# Fitting a minibinder to a DUF3616 domain-containing protein

An exposed β-strand poses a mixed chemical problem: its backbone offers hydrogen bonds, while its side chains can present both greasy and charged surfaces. This site, on a DUF3616 domain-containing protein from Lyngbya aestuarii, interleaved isoleucines and leucines with glutamates, and a 66-residue minibinder had to accommodate both.

Target sequence: MRGFAIILEIEVEETKPGVLALKPIEKDGQLYRKHFIELDGLGIRELFLHDGDLIILGGPTMDLNGAMRVFRLKNIEKRTEEMIYWQESKHLEVMFDLPIKVGTDKAEGIAHFPCLGQSDSVLIVYDSPAPERRPNGNELLADVFRLKSES

Starting binder: QFALDPSNRGSLSFREDADDEVVKAILRLALALVAEDLDADEVSVPAIVYDKKKKRLFIAISLRPR

All structures and binding effects here came from computational prediction, not laboratory measurement.

Initially, the binder's third strand paired with the target backbone from Ile6 to Val12. Its second helix covered target Leu20, Leu22 and Tyr32, and its second strand lay against target Leu47 and Leu49. Each trial mutated the current lead, initially this starting binder, and mutations were carried forward only where stated.

## Trial 1: Lys55Leu, Arg56Val, Ile59Leu

Lys55Leu, Arg56Val and Ile59Leu left an equally good predicted binder. On the third strand, Leu55 and Leu59 added contact with target Val12 and Leu8, respectively, while Val56 gave up salt bridges to target Glu9 and Glu11. These effects may have cancelled.

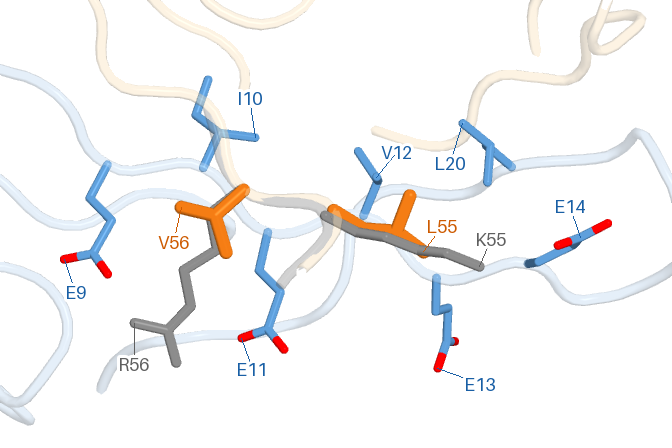
Arg56Val and Lys55Leu near target Glu9, Glu11 and Val12, with old side chains gray, new ones orange and target residues blue. Dashes in these pictures mark polar contacts in a single prediction; only those that persist from model to model count as bonds in the text.

## Trial 2: Lys54Arg, Leu63Asp

Lys54Arg with Leu63Asp was binding-neutral in the prediction. Loop residue Arg54 formed a salt bridge with target Glu77, but Asp63 surrendered a hydrophobic contact with target Ile6, perhaps an even trade.

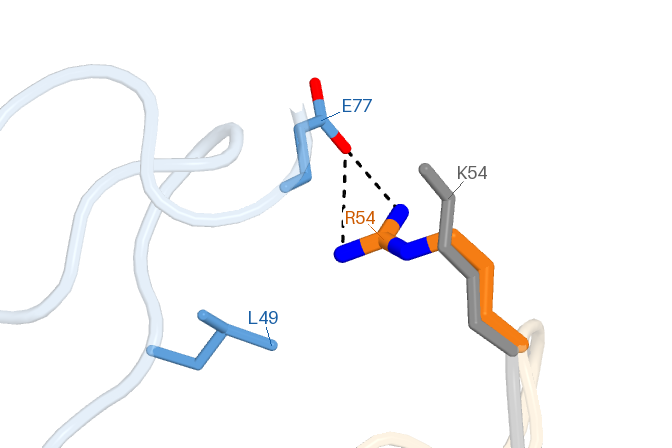
Lys54Arg beside target Leu49 and Glu77.

## Trial 3: Lys54Phe, Leu57Pro, Ile61Leu

Carrying Lys54Phe, Leu57Pro and Ile61Leu, the binder was predicted to be far weaker than the current lead. It could not be placed reliably. Binder Leu57 had hydrogen-bonded to the backbone of target Ile10, and proline, lacking an amide hydrogen, plausibly broke that pairing, though it was not tested alone.

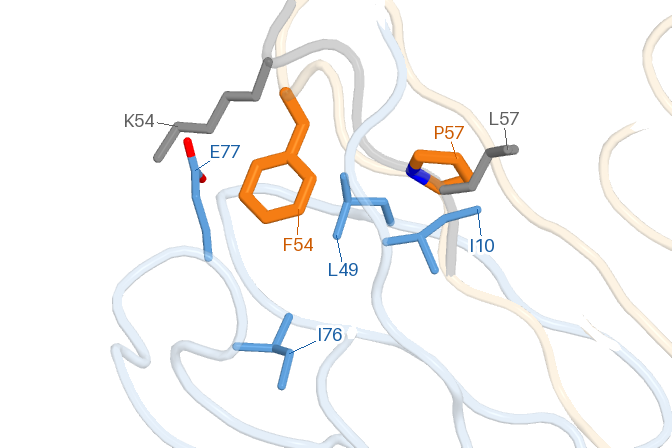
Leu57Pro and Lys54Phe with target Ile10, Leu49 and Glu77.

## Trial 4: Phe2Tyr, Lys54Asn

With Phe2Tyr and Lys54Asn swapped in, predicted binding ended up much like the current lead's. Binder position 2 made no lasting contact either way. Asn54 hydrogen-bonded to target Glu77 where lysine had rested, suggesting that this loop did not require a positive charge.

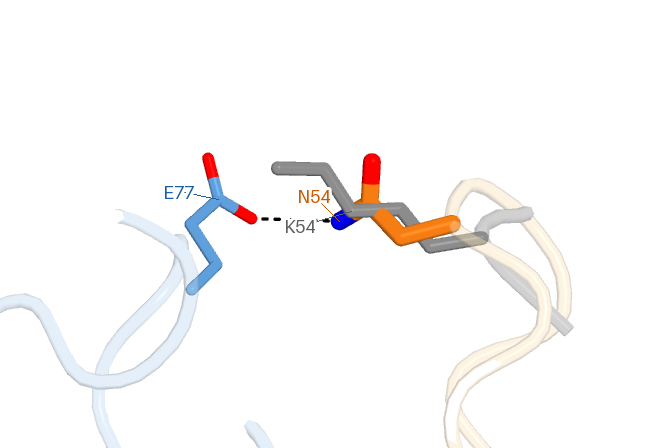
Lys54Asn next to target Glu77.

## Trial 5: Phe2Leu, Phe58Leu

Phe2Leu and Phe58Leu left the binder about equally good in the model. The smaller Leu58 no longer reached target Ile76, and binder Lys55 lost its backbone bond to target Val12. New contacts in the shifted complex, including binder Ile26 against target Leu20, may have compensated.

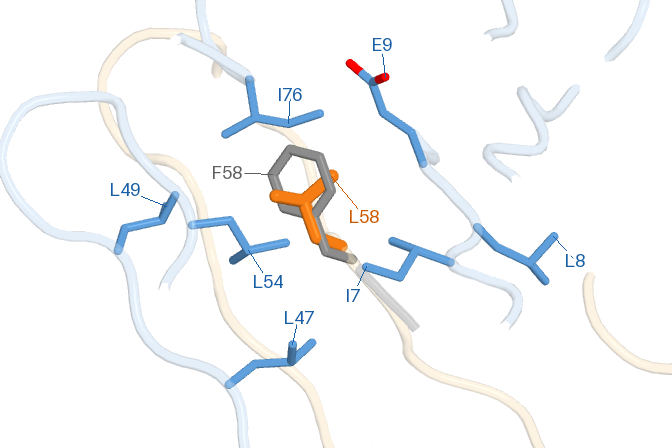
Phe58Leu among target Ile7, Glu9, Leu49 and Ile76.

## Trial 6: Gln1Met, Leu12Ile, Ala47Asp, Leu57Ile

Together, Gln1Met, Leu12Ile, Ala47Asp and Leu57Ile were computed to be binding-neutral. Second-strand Asp47 hydrogen-bonded to the backbone of target Leu47 but sat near the like-charged target Glu46. Binder Ile12 engaged target Leu22, Met1 lost a hydrogen bond to target Asp143, and Ile57 preserved the strand pairing.

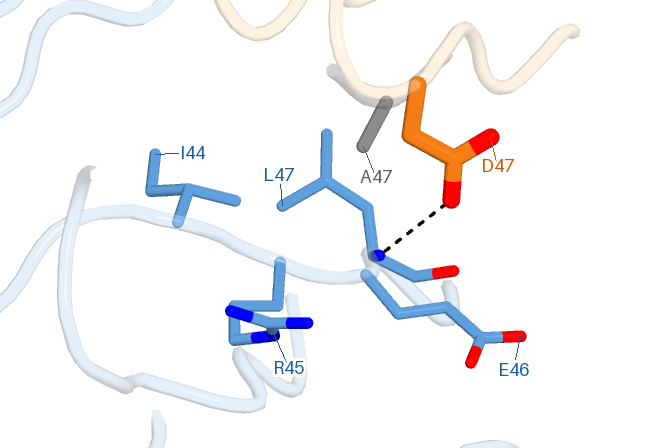
Ala47Asp near target Glu46 and Leu47.

## Trial 7: Gln1Gly, Phe2Leu, Ala3Arg

Carrying Gln1Gly, Phe2Leu and Ala3Arg, the binder was predicted to be no different from the current lead. None of the new N-terminal residues held onto the target, and the lost hydrogen bond from binder Gln1 to target Asp143 again seemed dispensable.

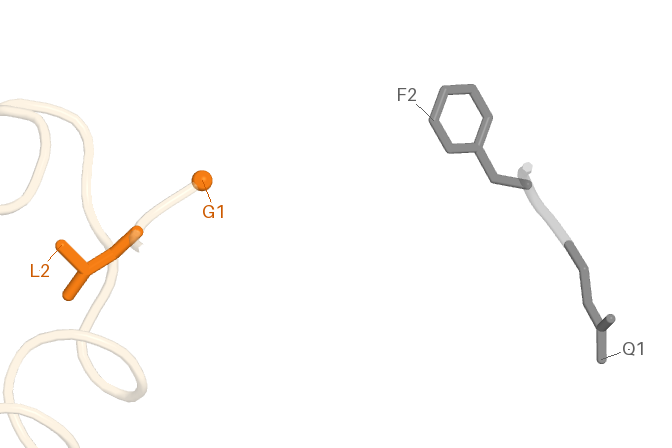
Phe2Leu and Gln1Gly, with the old binder overlaid on the new pose and no target residue near enough to draw.

## Trial 8: Leu12Thr, Lys54Glu, Leu57Phe

With Leu12Thr, Lys54Glu and Leu57Phe swapped in, the binder ended up stronger by prediction and became the current lead. Phe57 kept its backbone bond and added side-chain contact with target Ile10 and Val12. Covering those hydrophobic residues was the likeliest benefit, since Thr12 stayed clear of the target and Glu54 placed like charge beside target Glu77.

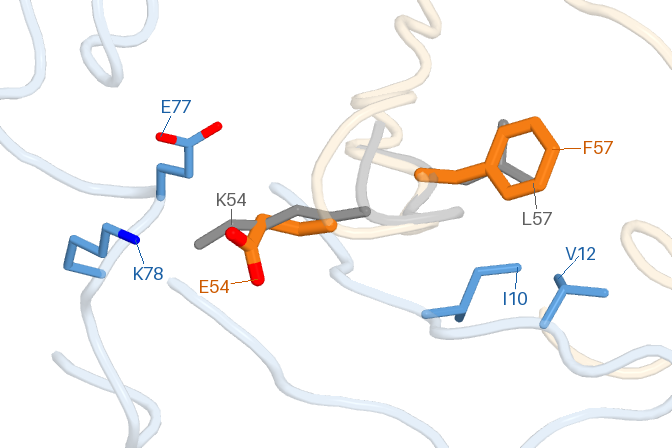
Leu57Phe and Lys54Glu with target Ile10, Val12 and Glu77.

## Trial 9: Ser11Val, Ile26Thr, Glu54Met

Ser11Val, Ile26Thr and Glu54Met left predicted binding essentially unchanged. Met54 removed the like-charge pairing with target Glu77. Against that, Val11 lost a backbone hydrogen bond to target Glu46, and helical Thr26 let go of target Val12 while retaining Leu20 and Leu22.

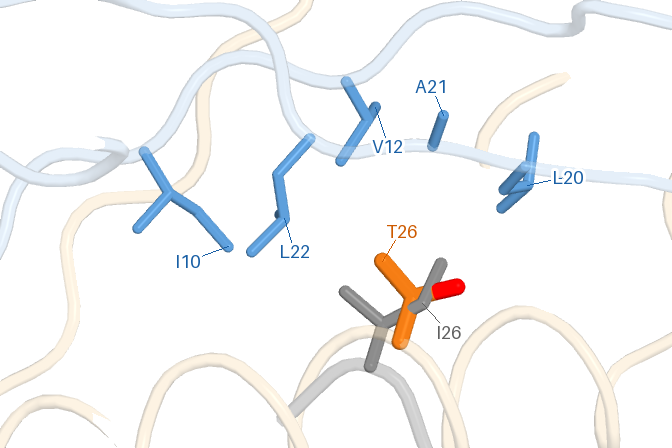
Ile26Thr facing target Val12, Leu20 and Leu22.

## Trial 10: Phe2Tyr, Leu27Gln, Ile59His

The combination of Phe2Tyr, Leu27Gln and Ile59His was a predicted loss for binding. His59 maintained the strand pairing but set a polar ring against target Ile10, probably a poorer match than isoleucine. Tyr2 also lost the contact with target Leu20 that Phe2 made in this lead, and Gln27 lost a glancing one with target Ile10.

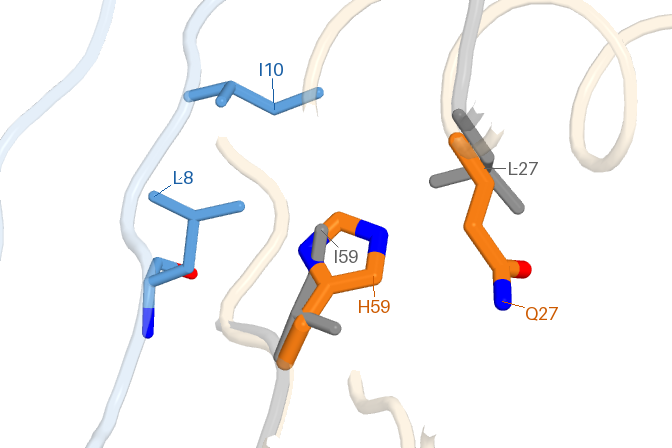
Ile59His and Leu27Gln near target Leu8 and Ile10.

## Trial 11: Asn8Phe, Ala47Arg

Carrying Asn8Phe and Ala47Arg, the binder was predicted to be much weaker than the current lead. Binder position 8 stayed off the target, while Arg47 gained a salt bridge to target Glu46 and a hydrogen bond to the backbone of target Arg45. These contacts did not explain the drop, although arginine may have been too long for this position.

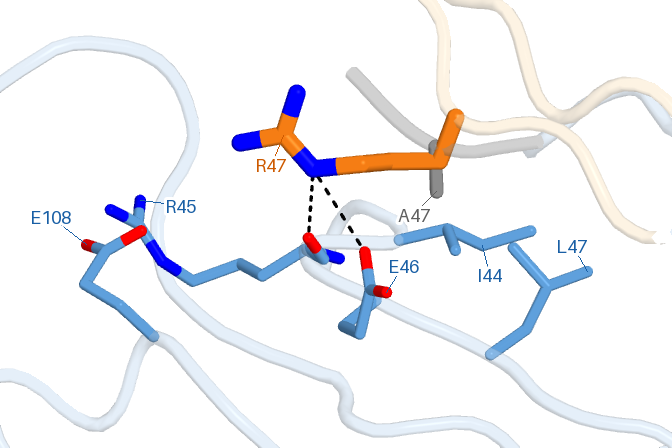
Ala47Arg beside target Arg45, Glu46 and Leu47.

## Trial 12: Val34Ser, Arg56Tyr

With Val34Ser and Arg56Tyr swapped in, the binder ended up far weaker in the model, without a trustworthy placement. Serine removed hydrophobic bulk from the helix where it had met target Leu8 and Tyr32, and tyrosine could not keep the salt bridge to target Glu9. Valine had been tolerated at binder position 56, so charge loss alone seemed an unlikely cause.

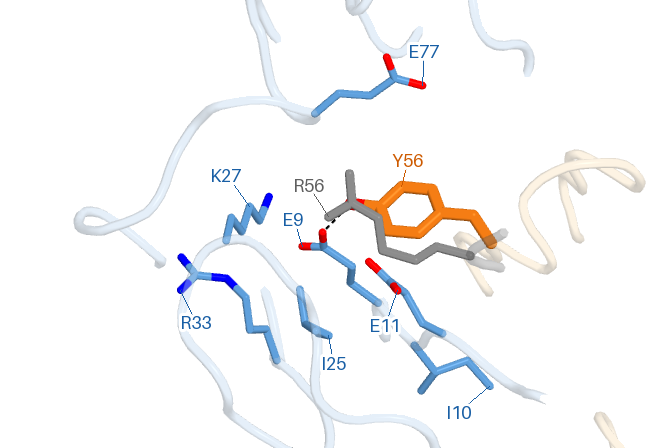
Arg56Tyr with target Glu9, Glu11 and Ile25.

## Trial 13: Ile26Val, Leu38Tyr, Ala47Met, Lys53Asp

Ile26Val, Leu38Tyr, Ala47Met and Lys53Asp left a weaker predicted binder. Asp53 turned a salt bridge with target Glu77 into a like-charge approach, and Val26 lost target Val12 and Leu22. Tyr38 leaned on target Ile6, while Met47 added length without new partners. No single cause could be separated.

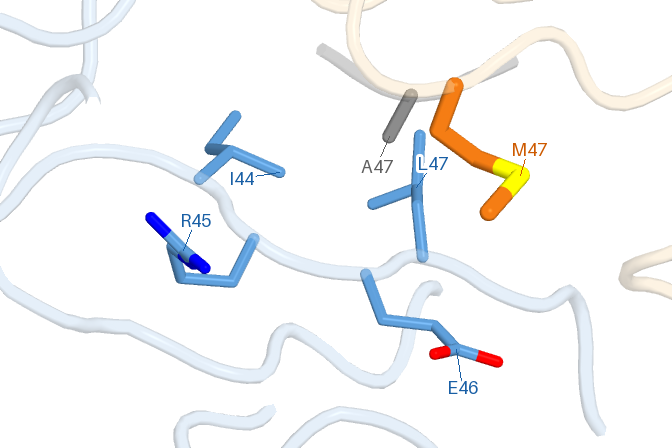
Ala47Met against target Glu46 and Leu47.

## Trial 14: Arg9Ala, Ala30Val, Ala60Glu

Arg9Ala with Ala30Val and Ala60Glu was a computed loss for binding. Third-strand Ala60 had nestled against target Ile44 and Leu47, whereas Glu60 lay against target Ile7 and Ile44, and a charge in such greasy surroundings was probably costly. Val30 still met target Ile10, and binder position 9 had no stable contact before or after.

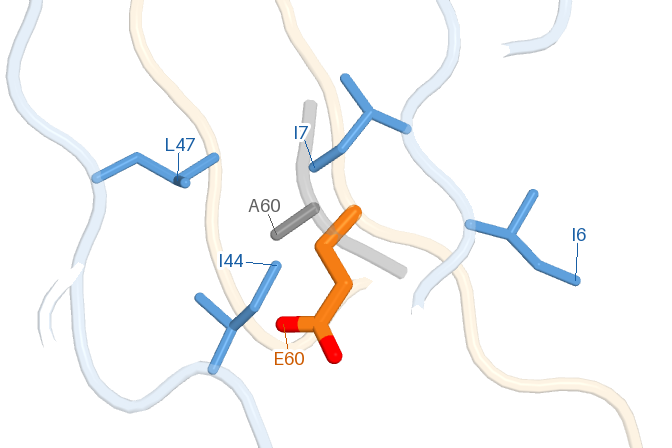
Ala60Glu among target Ile7, Ile44 and Leu47.

## Trial 15: Arg56His, Ile59Val

Carrying Arg56His and Ile59Val, the binder was expected to bind about as well as the current lead. His56 hydrogen-bonded to target Glu9 and Glu11, apparently an adequate substitute for the salt bridge. Val59 no longer reached target Ile10 but kept its backbone bond to target Leu8.

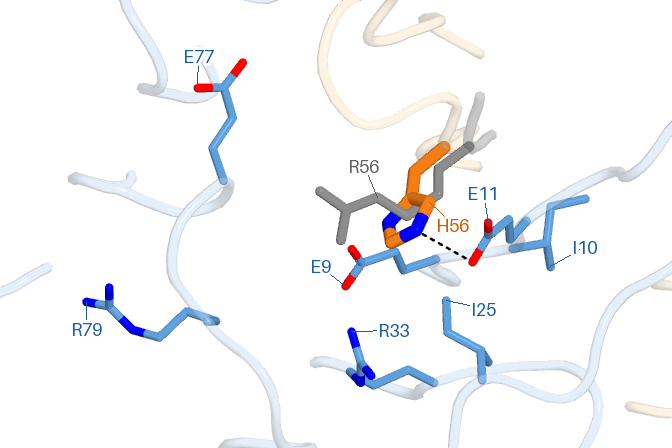
Arg56His near target Glu9, Glu11 and Ile25.

## Trial 16: Gly10Phe, Val34Trp

With Gly10Phe and Val34Trp swapped in, predicted binding ended up weaker. Trp34 extended to target Ile6 and Lys34, but binder Asp37 lost its salt bridge to that lysine and its packing against target Tyr32, suggesting crowding. Phe10 also lost glycine's faint contact with target Glu46.

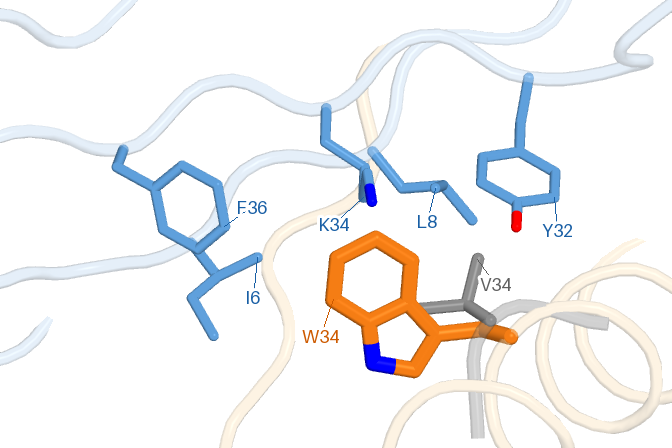
Val34Trp with target Ile6, Leu8, Tyr32 and Lys34.

## Trial 17: Ala18Tyr, Phe58Tyr

Ala18Tyr and Phe58Tyr left a stronger predicted binder, which became the current lead. Loop residue Tyr18 reached target Leu20, which alanine had not. Tyr58 retained target Ile7, Glu9, Leu54 and Ile76 and added Leu49. Either ring could have helped by covering more hydrophobic surface.

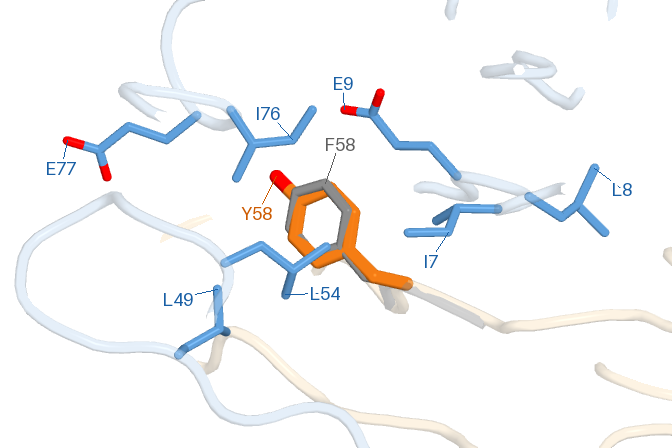
Phe58Tyr among target Ile7, Glu9, Leu49, Leu54 and Ile76.

## Trial 18: Val22Ala, Ile26Val, Val49Thr, Glu54Arg

The set Val22Ala, Ile26Val, Val49Thr and Glu54Arg was a predicted gain for binding and became the current lead. Arg54 replaced a like-charge approach to target Glu77 with a salt bridge to target Glu9, which binder Tyr58 now also hydrogen-bonded. Binder Val26 and Tyr18 both reached target Val12, perhaps because the smaller Ala22 and Val26 let the helix settle. Thr49 kept valine's contacts. Arg54 and Val26 had each appeared earlier without a gain, so context probably mattered.

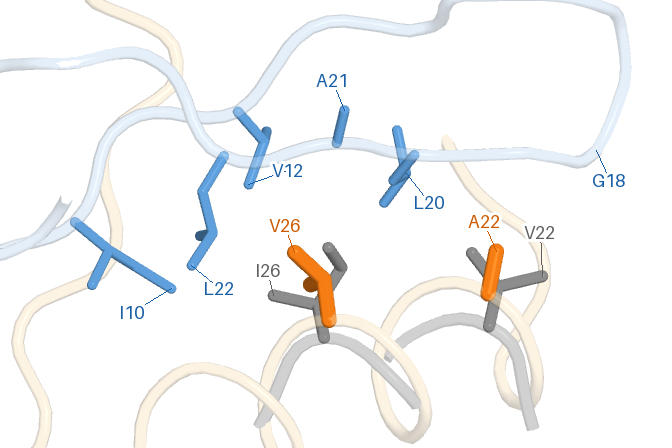
Ile26Val and Val22Ala facing target Val12, Leu20, Ala21 and Leu22.

## Trial 19: Val26Gln, Leu33Tyr, Ala47Arg, Arg54Glu

Carrying Val26Gln, Leu33Tyr, Ala47Arg and Arg54Glu, the binder was predicted to be far weaker than the current lead. Polar Gln26 lost target Val12 and Leu22, Tyr33 lost target Leu31, and Glu54 gave up the bridge to target Glu9. Arg47 again paired with target Glu46, and again accompanied a large drop.

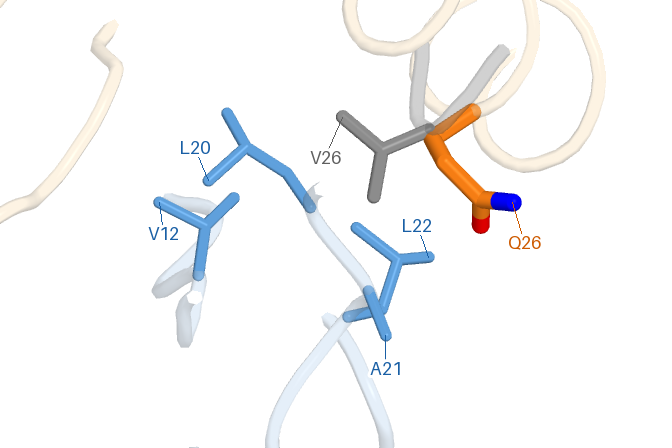
Val26Gln near target Val12, Leu20 and Leu22.

## What the predictions favored

The best design came from trial 18 and combined Leu12Thr, Ala18Tyr, Val22Ala, Ile26Val, Val49Thr, Lys54Arg, Leu57Phe and Phe58Tyr. Its interface was confidently modelled, and its predicted binding far exceeded the starting binder's.

Final binder: QFALDPSNRGSTSFREDYDDEAVKAVLRLALALVAEDLDADEVSVPAITYDKKRKRFYIAISLRPR

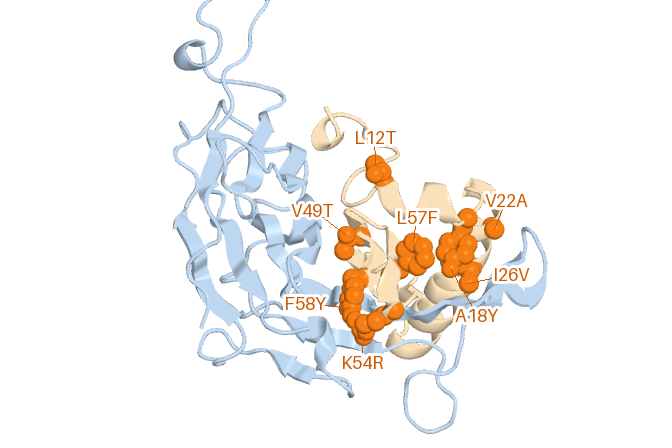
The final complex, with the target pale blue, the binder pale orange and side chains changed from the start as orange spheres.

Because mutations came in groups, individual preferences remained inferences. The predictions favored unbroken backbone pairing from binder positions 55, 57, 59 and 61 to target Val12, Ile10, Leu8 and Ile6. Along that strand they favored aromatics at 57 and 58, an aliphatic residue at 59 and alanine at 60.

Over the target's hydrophobic patches, they favored binder Tyr18 and compact helical side chains: Ala22 and Val26 near target Leu20, and Val34 against target Leu8 and Tyr32, with room for binder Asp37 to reach target Lys34. Binder arginines at 54 and 56 suited target Glu9 and Glu11, although both positions tolerated alternatives.

The changes to avoid, on these predictions, were proline in the pairing strand, histidine at binder position 59, glutamate at 60, glutamine at 26, serine or tryptophan at 34, and long side chains at 47, even when they offered a salt bridge.